Changing a nanobody one residue at a time against a putative URI-domain endonuclease

Our target is a putative endonuclease containing a URI domain, from Spongiibacter sp. IMCC21906, and our binder is a nanobody. Both chains are numbered sequentially from their first residue.

Target sequence: MKIAAIYILYDPSAGGRLYLDATADLQKRLWAHKHAPPNHAIRSLPEHTLVYYEILENMHQALMRKREIKQSGSHTNIRMIKQSNPEWRDLSAEIAKQAGAVHPNPLT

Starting nanobody: EVQLVESGGGLVQTGDSLRLSCAASGSISIKYTAAWFRQAPGKQRELVARVYPSGSTSYADFAKVRFTISRDTAKQTVYLQMSSLRPEDTAVYYCAVYYGLRPYWGQGTQVTVSS

Every structure and every effect on binding in this talk comes from computation; these are reasonable estimates, not laboratory measurements.

The first step is in CDR3, at Leu101, and the change is L101I. Once L101I is introduced, the binder is predicted to become neither tighter nor weaker. Leu101 packs against the target's Ile3, Gln27 and Ile95. The isoleucine keeps Ile95, swaps the other two for Ile55 and Gln98, and adds a hydrogen bond from its own backbone to Gln98. One greasy side chain replaces another of the same size, which probably explains the level result. The change is not kept, so the starting nanobody remains the working design.

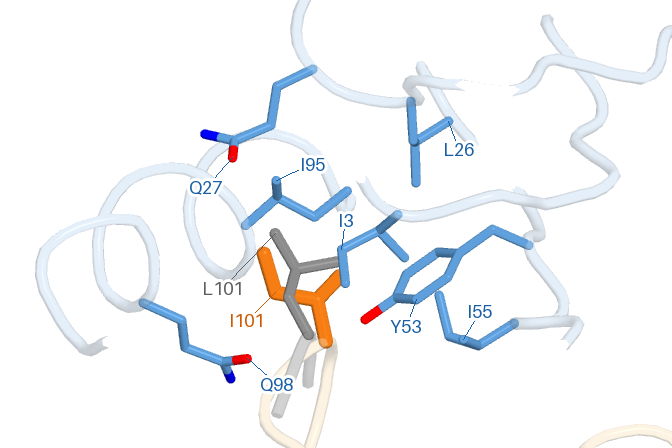
L101I in close-up, with the old side chain in gray, the new one in orange, and target residues including Ile55, Ile95 and Gln98 in blue. In every panel, a dashed line is a polar contact in that particular model; the text counts only contacts that most of the models share.

Next we go to CDR2, to the binder's Tyr52, and the change is Y52F. The interaction made by the Y52F variant is predicted to lose strength against the working design. The tyrosine lies against the target's Glu54, Leu56 and Arg65. With phenylalanine, the model no longer settles on a placement we can trust, so there are no new contacts to read. Phenylalanine keeps the ring and drops the polar hydroxyl, but the listed contacts don't show why that should cost so much. The tyrosine stays.

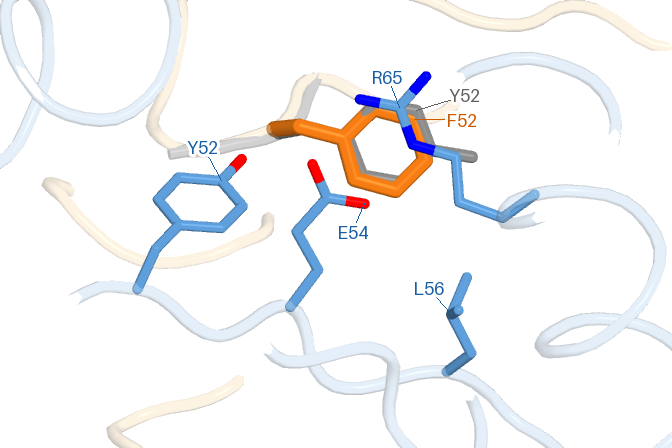
Y52F laid onto the earlier design's pose, near the target's Tyr52, Glu54, Leu56 and Arg65.

We stay at the binder's Tyr52 for this step, and the change is Y52V. If Y52V is made, the binder is predicted to bind the target worse. Again the tyrosine's packing on Glu54, Leu56 and Arg65 is what is at stake, and again the modelled complex is too uncertain to say what replaces it. Valine is smaller and has no ring, so it probably cannot cover the same surface. We go on with tyrosine.

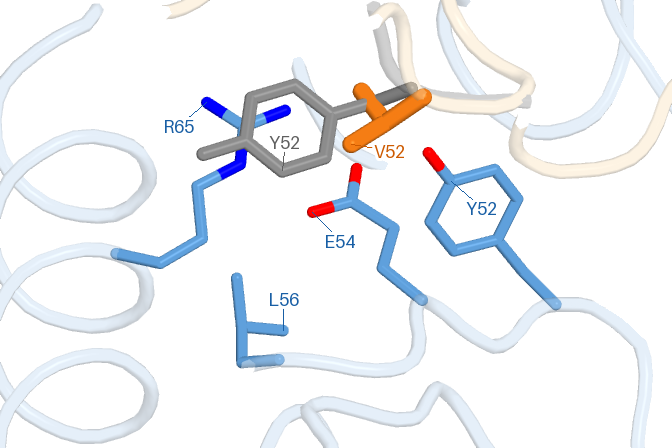
Y52V in close-up, with the target's Tyr52, Glu54, Leu56 and Arg65.

Now the start of CDR2, at Arg50, where the change is R50Y. Once R50Y is introduced, the binder is predicted to become a weaker binder. Arg50 does three things in the working design: it packs on the target's Leu56, forms a salt bridge with Glu57, and hydrogen-bonds to Gln61. Tyrosine leaves us without a dependable pose. It carries no positive charge, so it cannot pair with Glu57 as arginine does, and that is the likely reason for the loss. Arg50 is retained.

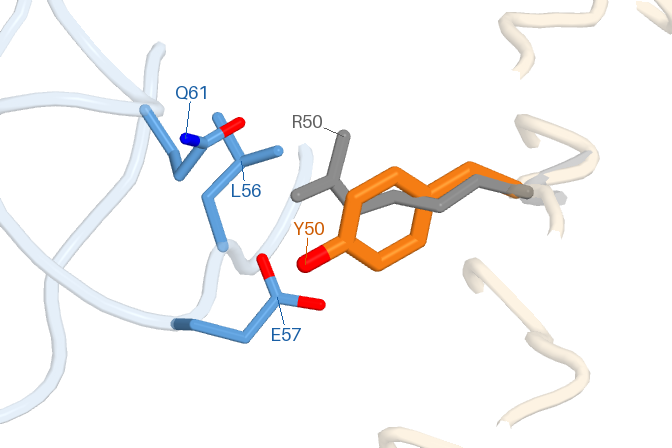
R50Y laid onto the earlier design's pose, with the target's Leu56, Glu57 and Gln61.

Further along CDR2 is Ser56, and here the change is S56D. The interaction made by the S56D variant is predicted to gain strength over the working design. The serine only grazes the target's Arg65. The aspartate forms salt bridges with both Arg65 and Arg79, and a negative charge facing two positive ones is a plausible source of the gain. The whole pose shifts as well: Leu101 now packs on the target's Ala99, while Ser54 gives up one of its hydrogen bonds to the target's Tyr52. So the charge pairing may not be the entire story. S56D is carried forward and becomes part of the working design.

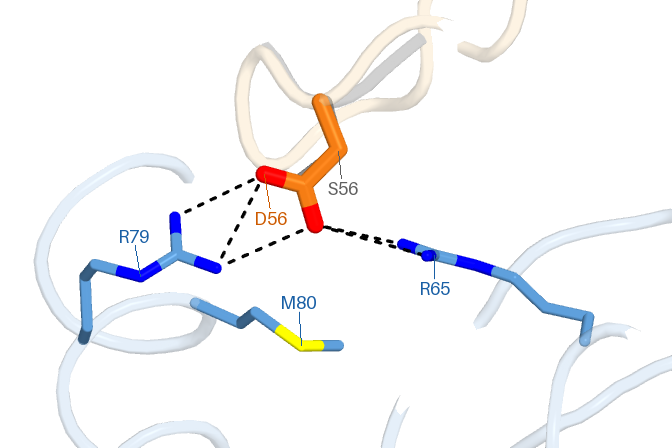
S56D in close-up, with the target's Arg65, Arg79 and Met80.

We turn to CDR1, at Ser29, and the change is S29Q. If S29Q is made, the binder is predicted to bind the target equally well. Ser29 has only a marginal contact with the target's Glu94, and the glutamine has no lasting contact at all. Elsewhere, the binder's Trp105 picks up packing on Leu107, and its Tyr98 loses a hydrogen bond to Glu57. A residue at the rim of the interface, with little to lose, fits a flat result. The serine stays in place.

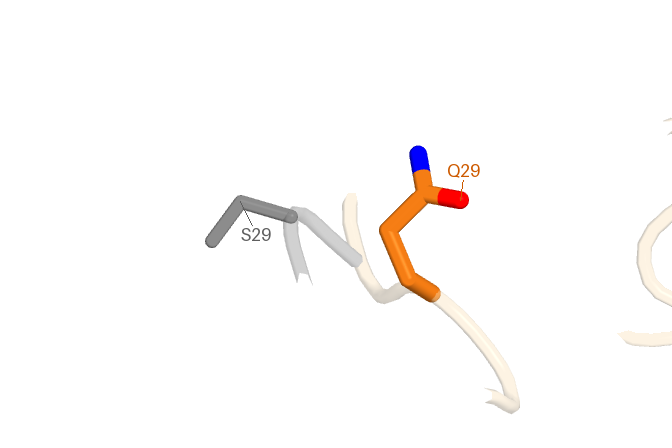
S29Q in close-up, with the old binder laid onto the new pose and no target residue near enough to be drawn.

Back to the binder's Tyr52, now with Asp56 nearby, and the change is Y52H. Once Y52H is introduced, the binder is predicted to become neither a tighter nor a weaker binder. The tyrosine packs on the target's Glu54 and Arg65; the histidine keeps only Glu54. Around it, contacts are traded. Tyr99 and Arg102 gain backbone hydrogen bonds to Gln98, and Arg102 also reaches His103. In return, Pro53 leaves Glu54, Tyr98 loses its hydrogen bond to Glu57, and Leu101 leaves Ala99. Histidine is still a ring with polar character, which may be why it is tolerated. With no predicted gain, the tyrosine is kept.

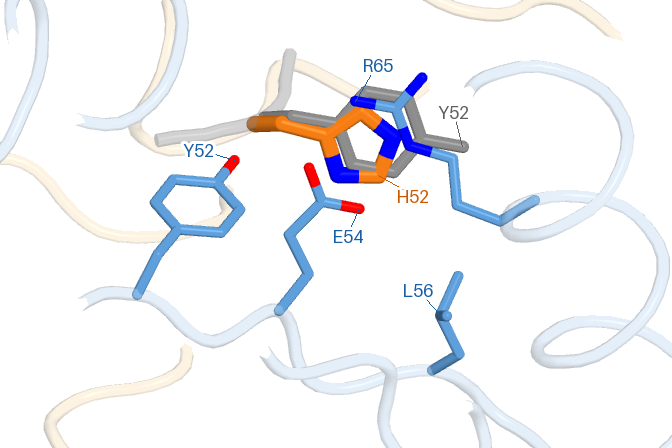
Y52H in close-up, with the target's Tyr52, Glu54, Leu56 and Arg65.

This step returns to position 56, and the change is D56R. The interaction made by the D56R variant is predicted to lose a great deal of strength against the working design. Asp56 holds salt bridges to the target's Arg65 and Arg79. Arginine reverses the charge, and the model finds no pose it can stand behind. Positive now faces positive, and that repulsion is the probable cause. Asp56 remains.

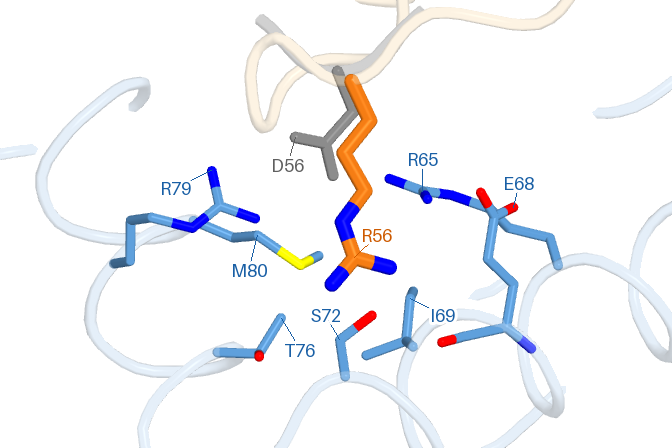
D56R laid onto the earlier design's pose, near target residues including Arg65, Glu68, Arg79 and Met80.

Two residues earlier in the same loop is Ser54, and the change is S54R. If S54R is made, the binder is predicted to bind the target far worse. Ser54 packs on the target's Tyr52 and Met80, and its backbone hydrogen-bonds to that same tyrosine. With arginine the computed placement falls apart. The serine is small and sits close against the target, so a long side chain probably does not fit there. The working design keeps its serine.

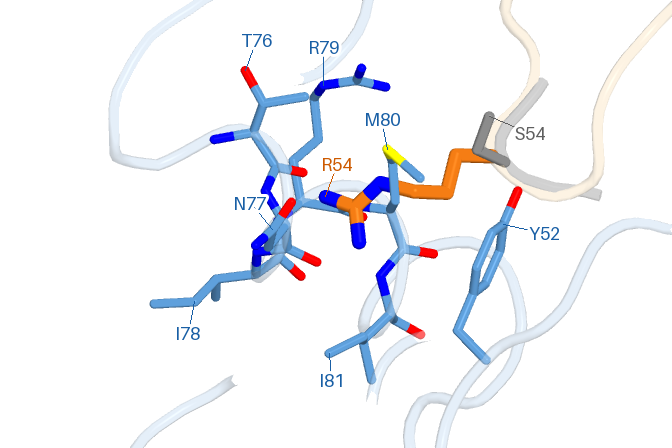
S54R laid onto the earlier design's pose, near target residues including Tyr52, Arg79, Met80 and Ile81.

We come back to Arg50, and the change is R50L. Once R50L is introduced, the binder is predicted to become a far weaker binder. In the working design Arg50 packs on Leu56 and pairs with Glu57. Leucine could in principle still offer a greasy surface to Leu56, but it has no charge for Glu57, and no reliable pose comes out. As with tyrosine here, the missing charge is the likely reason. Arg50 is kept again.

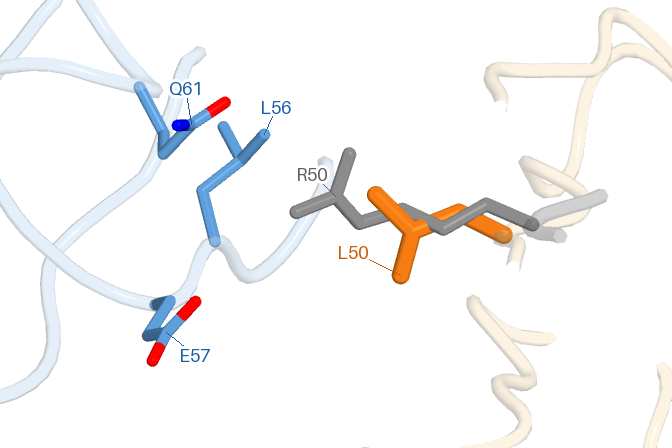
R50L in close-up, with the target's Leu56, Glu57 and Gln61.

Between the binder's Tyr52 and Ser54 lies Pro53, and the change is P53G. The interaction made by the P53G variant is predicted to lose strength against the working design. Proline packs on the target's Tyr52 and Glu54. Glycine is left with only a faint touch on Tyr52 and Ser84. It has no side chain to pack with, and that lost surface probably accounts for the drop. Proline stays.

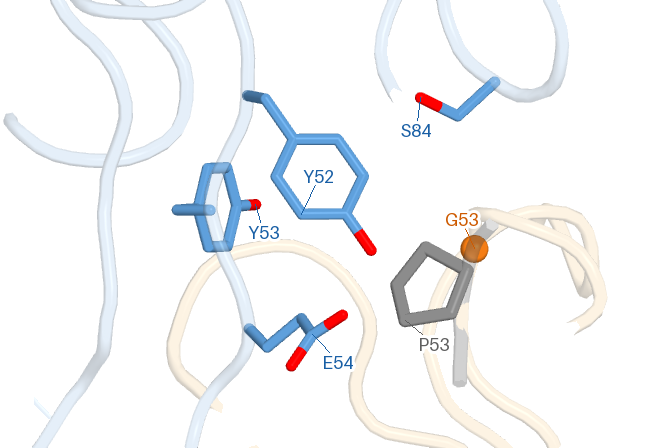
P53G in close-up, with the target's Tyr52, Tyr53, Glu54 and Ser84.

Arg50 once more, and this time the change is R50W. If R50W is made, the binder is predicted to bind the target worse. The contacts at risk are the same: packing on Leu56 and the salt bridge with Glu57. Tryptophan brings a large surface, yet the model cannot place the complex with any assurance. Size does not seem to make up for the absent positive charge. The arginine holds its position.

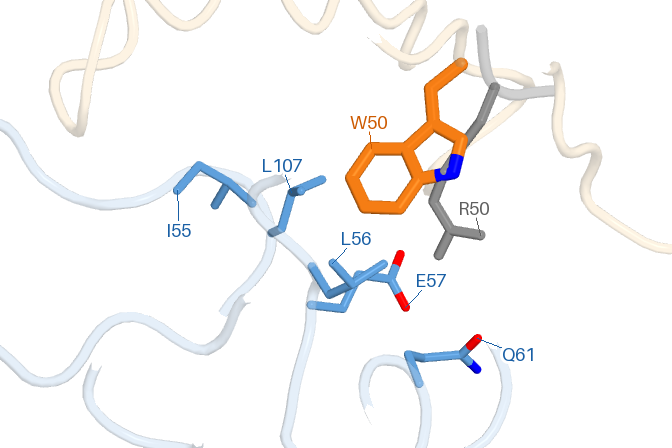
R50W in close-up, with the target's Ile55, Leu56, Glu57, Gln61 and Leu107.

In CDR3 we look at Gly100, and the change is G100P. Once G100P is introduced, the binder is predicted to become a tighter binder. The glycine makes a backbone hydrogen bond to the target's Gln98. Proline gives that up and packs on Gln98 instead. Other contacts appear too: the binder's Tyr52 on Leu56, Ser54 hydrogen-bonding to the target's Tyr52, and Leu101 on Tyr53. The added packing surface of proline may be what helps. G100P joins S56D in the working design.

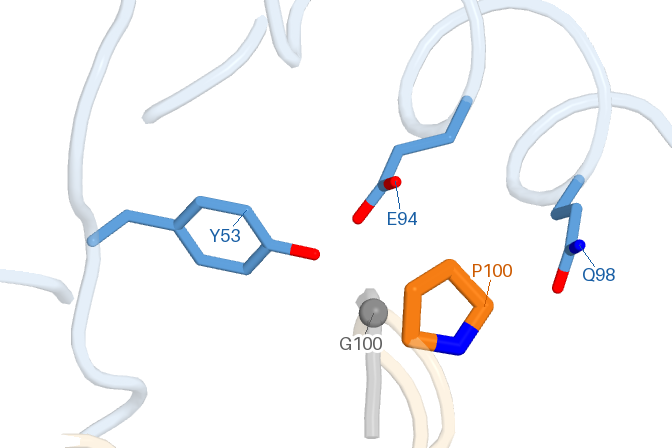
G100P in close-up, with the target's Tyr53, Glu94 and Gln98.

In CDR1 we reach Thr33, and the change is T33K. The interaction made by the T33K variant is predicted to lose strength against the working design. On paper this looks odd. The threonine has only slight contact with Glu54 and Ile55, whereas the lysine's side chain hydrogen-bonds to the backbone of Ile55 and forms a salt bridge with Glu57. The one listed loss is the binder's Tyr32 coming away from Tyr53. The contacts do not really explain the result, and they remind us that an extra salt bridge is no guarantee. Threonine is kept.

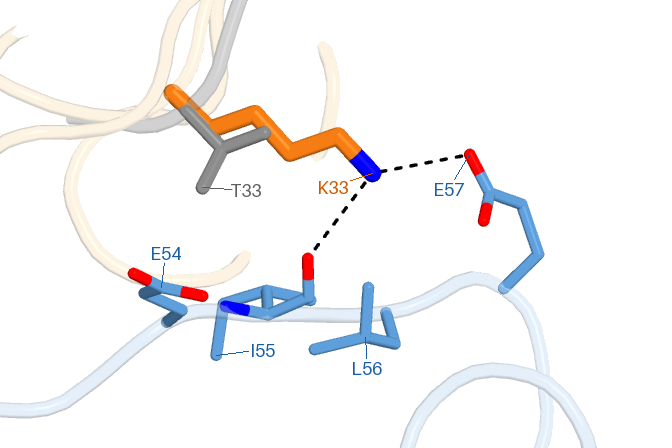
T33K in close-up, with the target's Glu54, Ile55, Leu56 and Glu57.

Beside the new Pro100 sits Tyr99, and the change is Y99Q. If Y99Q is made, the binder is predicted to bind the target far better. The residue itself tells us little: tyrosine brushes Gln98, and glutamine brushes Ile55. But the pose shifts. Lys31 gains a salt bridge with Glu94, and Tyr98 gains packing on Leu56 and Glu57. Against that, the binder's Tyr52 leaves Leu56, and Leu101 leaves Tyr53 and Ile55. The benefit probably comes through this rearrangement rather than from glutamine's own contacts. Y99Q is carried forward.

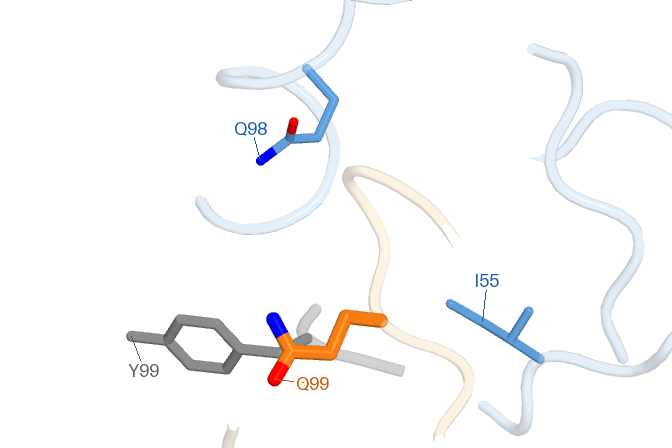
Y99Q in close-up, with the target's Ile55 and Gln98.

Finally we revisit Ser54, and the change is S54G. Once S54G is introduced, the binder is predicted to become neither a tighter nor a weaker binder. Serine packs on the target's Tyr52 and Met80 and hydrogen-bonds to Tyr52 through both side chain and backbone. Glycine keeps only the backbone hydrogen bond. That surviving bond may be enough to hold this part of the loop. Serine remains.

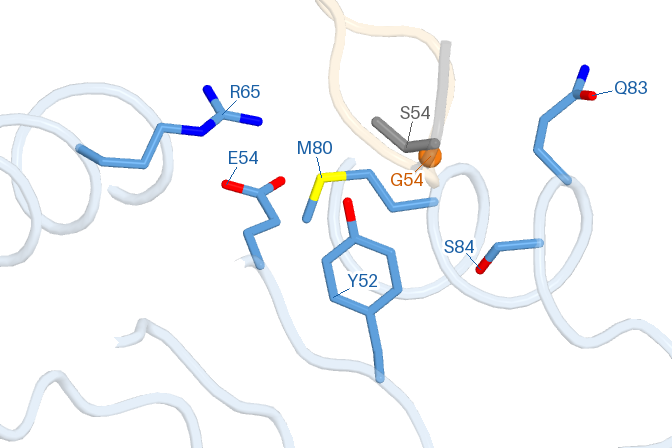
S54G in close-up, with target residues including Tyr52, Glu54, Met80 and Ser84.

So the best design is the starting nanobody with S56D, G100P and Y99Q together, and it is predicted to bind far better than the start.

Final nanobody: EVQLVESGGGLVQTGDSLRLSCAASGSISIKYTAAWFRQAPGKQRELVARVYPSGDTSYADFAKVRFTISRDTAKQTVYLQMSSLRPEDTAVYYCAVYQPLRPYWGQGTQVTVSS

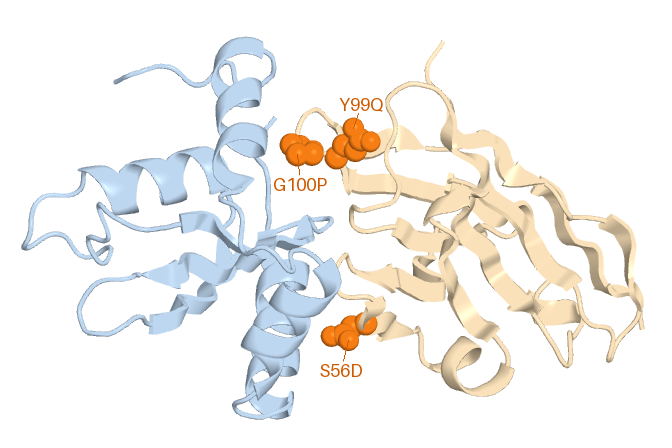
The whole final complex, with the target in pale blue, the binder in pale orange, and the side chains that differ from the start as orange spheres.

What does this target want from a binder? The predictions favor a CDR2 that matches its charges. Position 50 wants arginine, to pair with Glu57; tyrosine, leucine and tryptophan all fall short. Position 56 wants a negative side chain facing Arg65 and Arg79, and a positive one there is to be avoided. Position 54 wants something small: serine and glycine come out level, while arginine fails badly. Position 53 favors proline over glycine. Position 52 favors a polar ring, with tyrosine and histidine level and phenylalanine and valine worse, although histidine was tried only after Asp56 was in place.

In CDR3, proline at 100 is favored for packing near Gln98, and glutamine at 99 is favored for reasons that seem indirect. Position 101 accepts leucine or isoleucine. Tyr98 packs on Ile55, Leu56 and Glu57 in the final model, but no step tests it. In CDR1, keep threonine at 33, where lysine is predicted to cost binding despite its new contacts, and expect little from position 29, judging by the one change tried.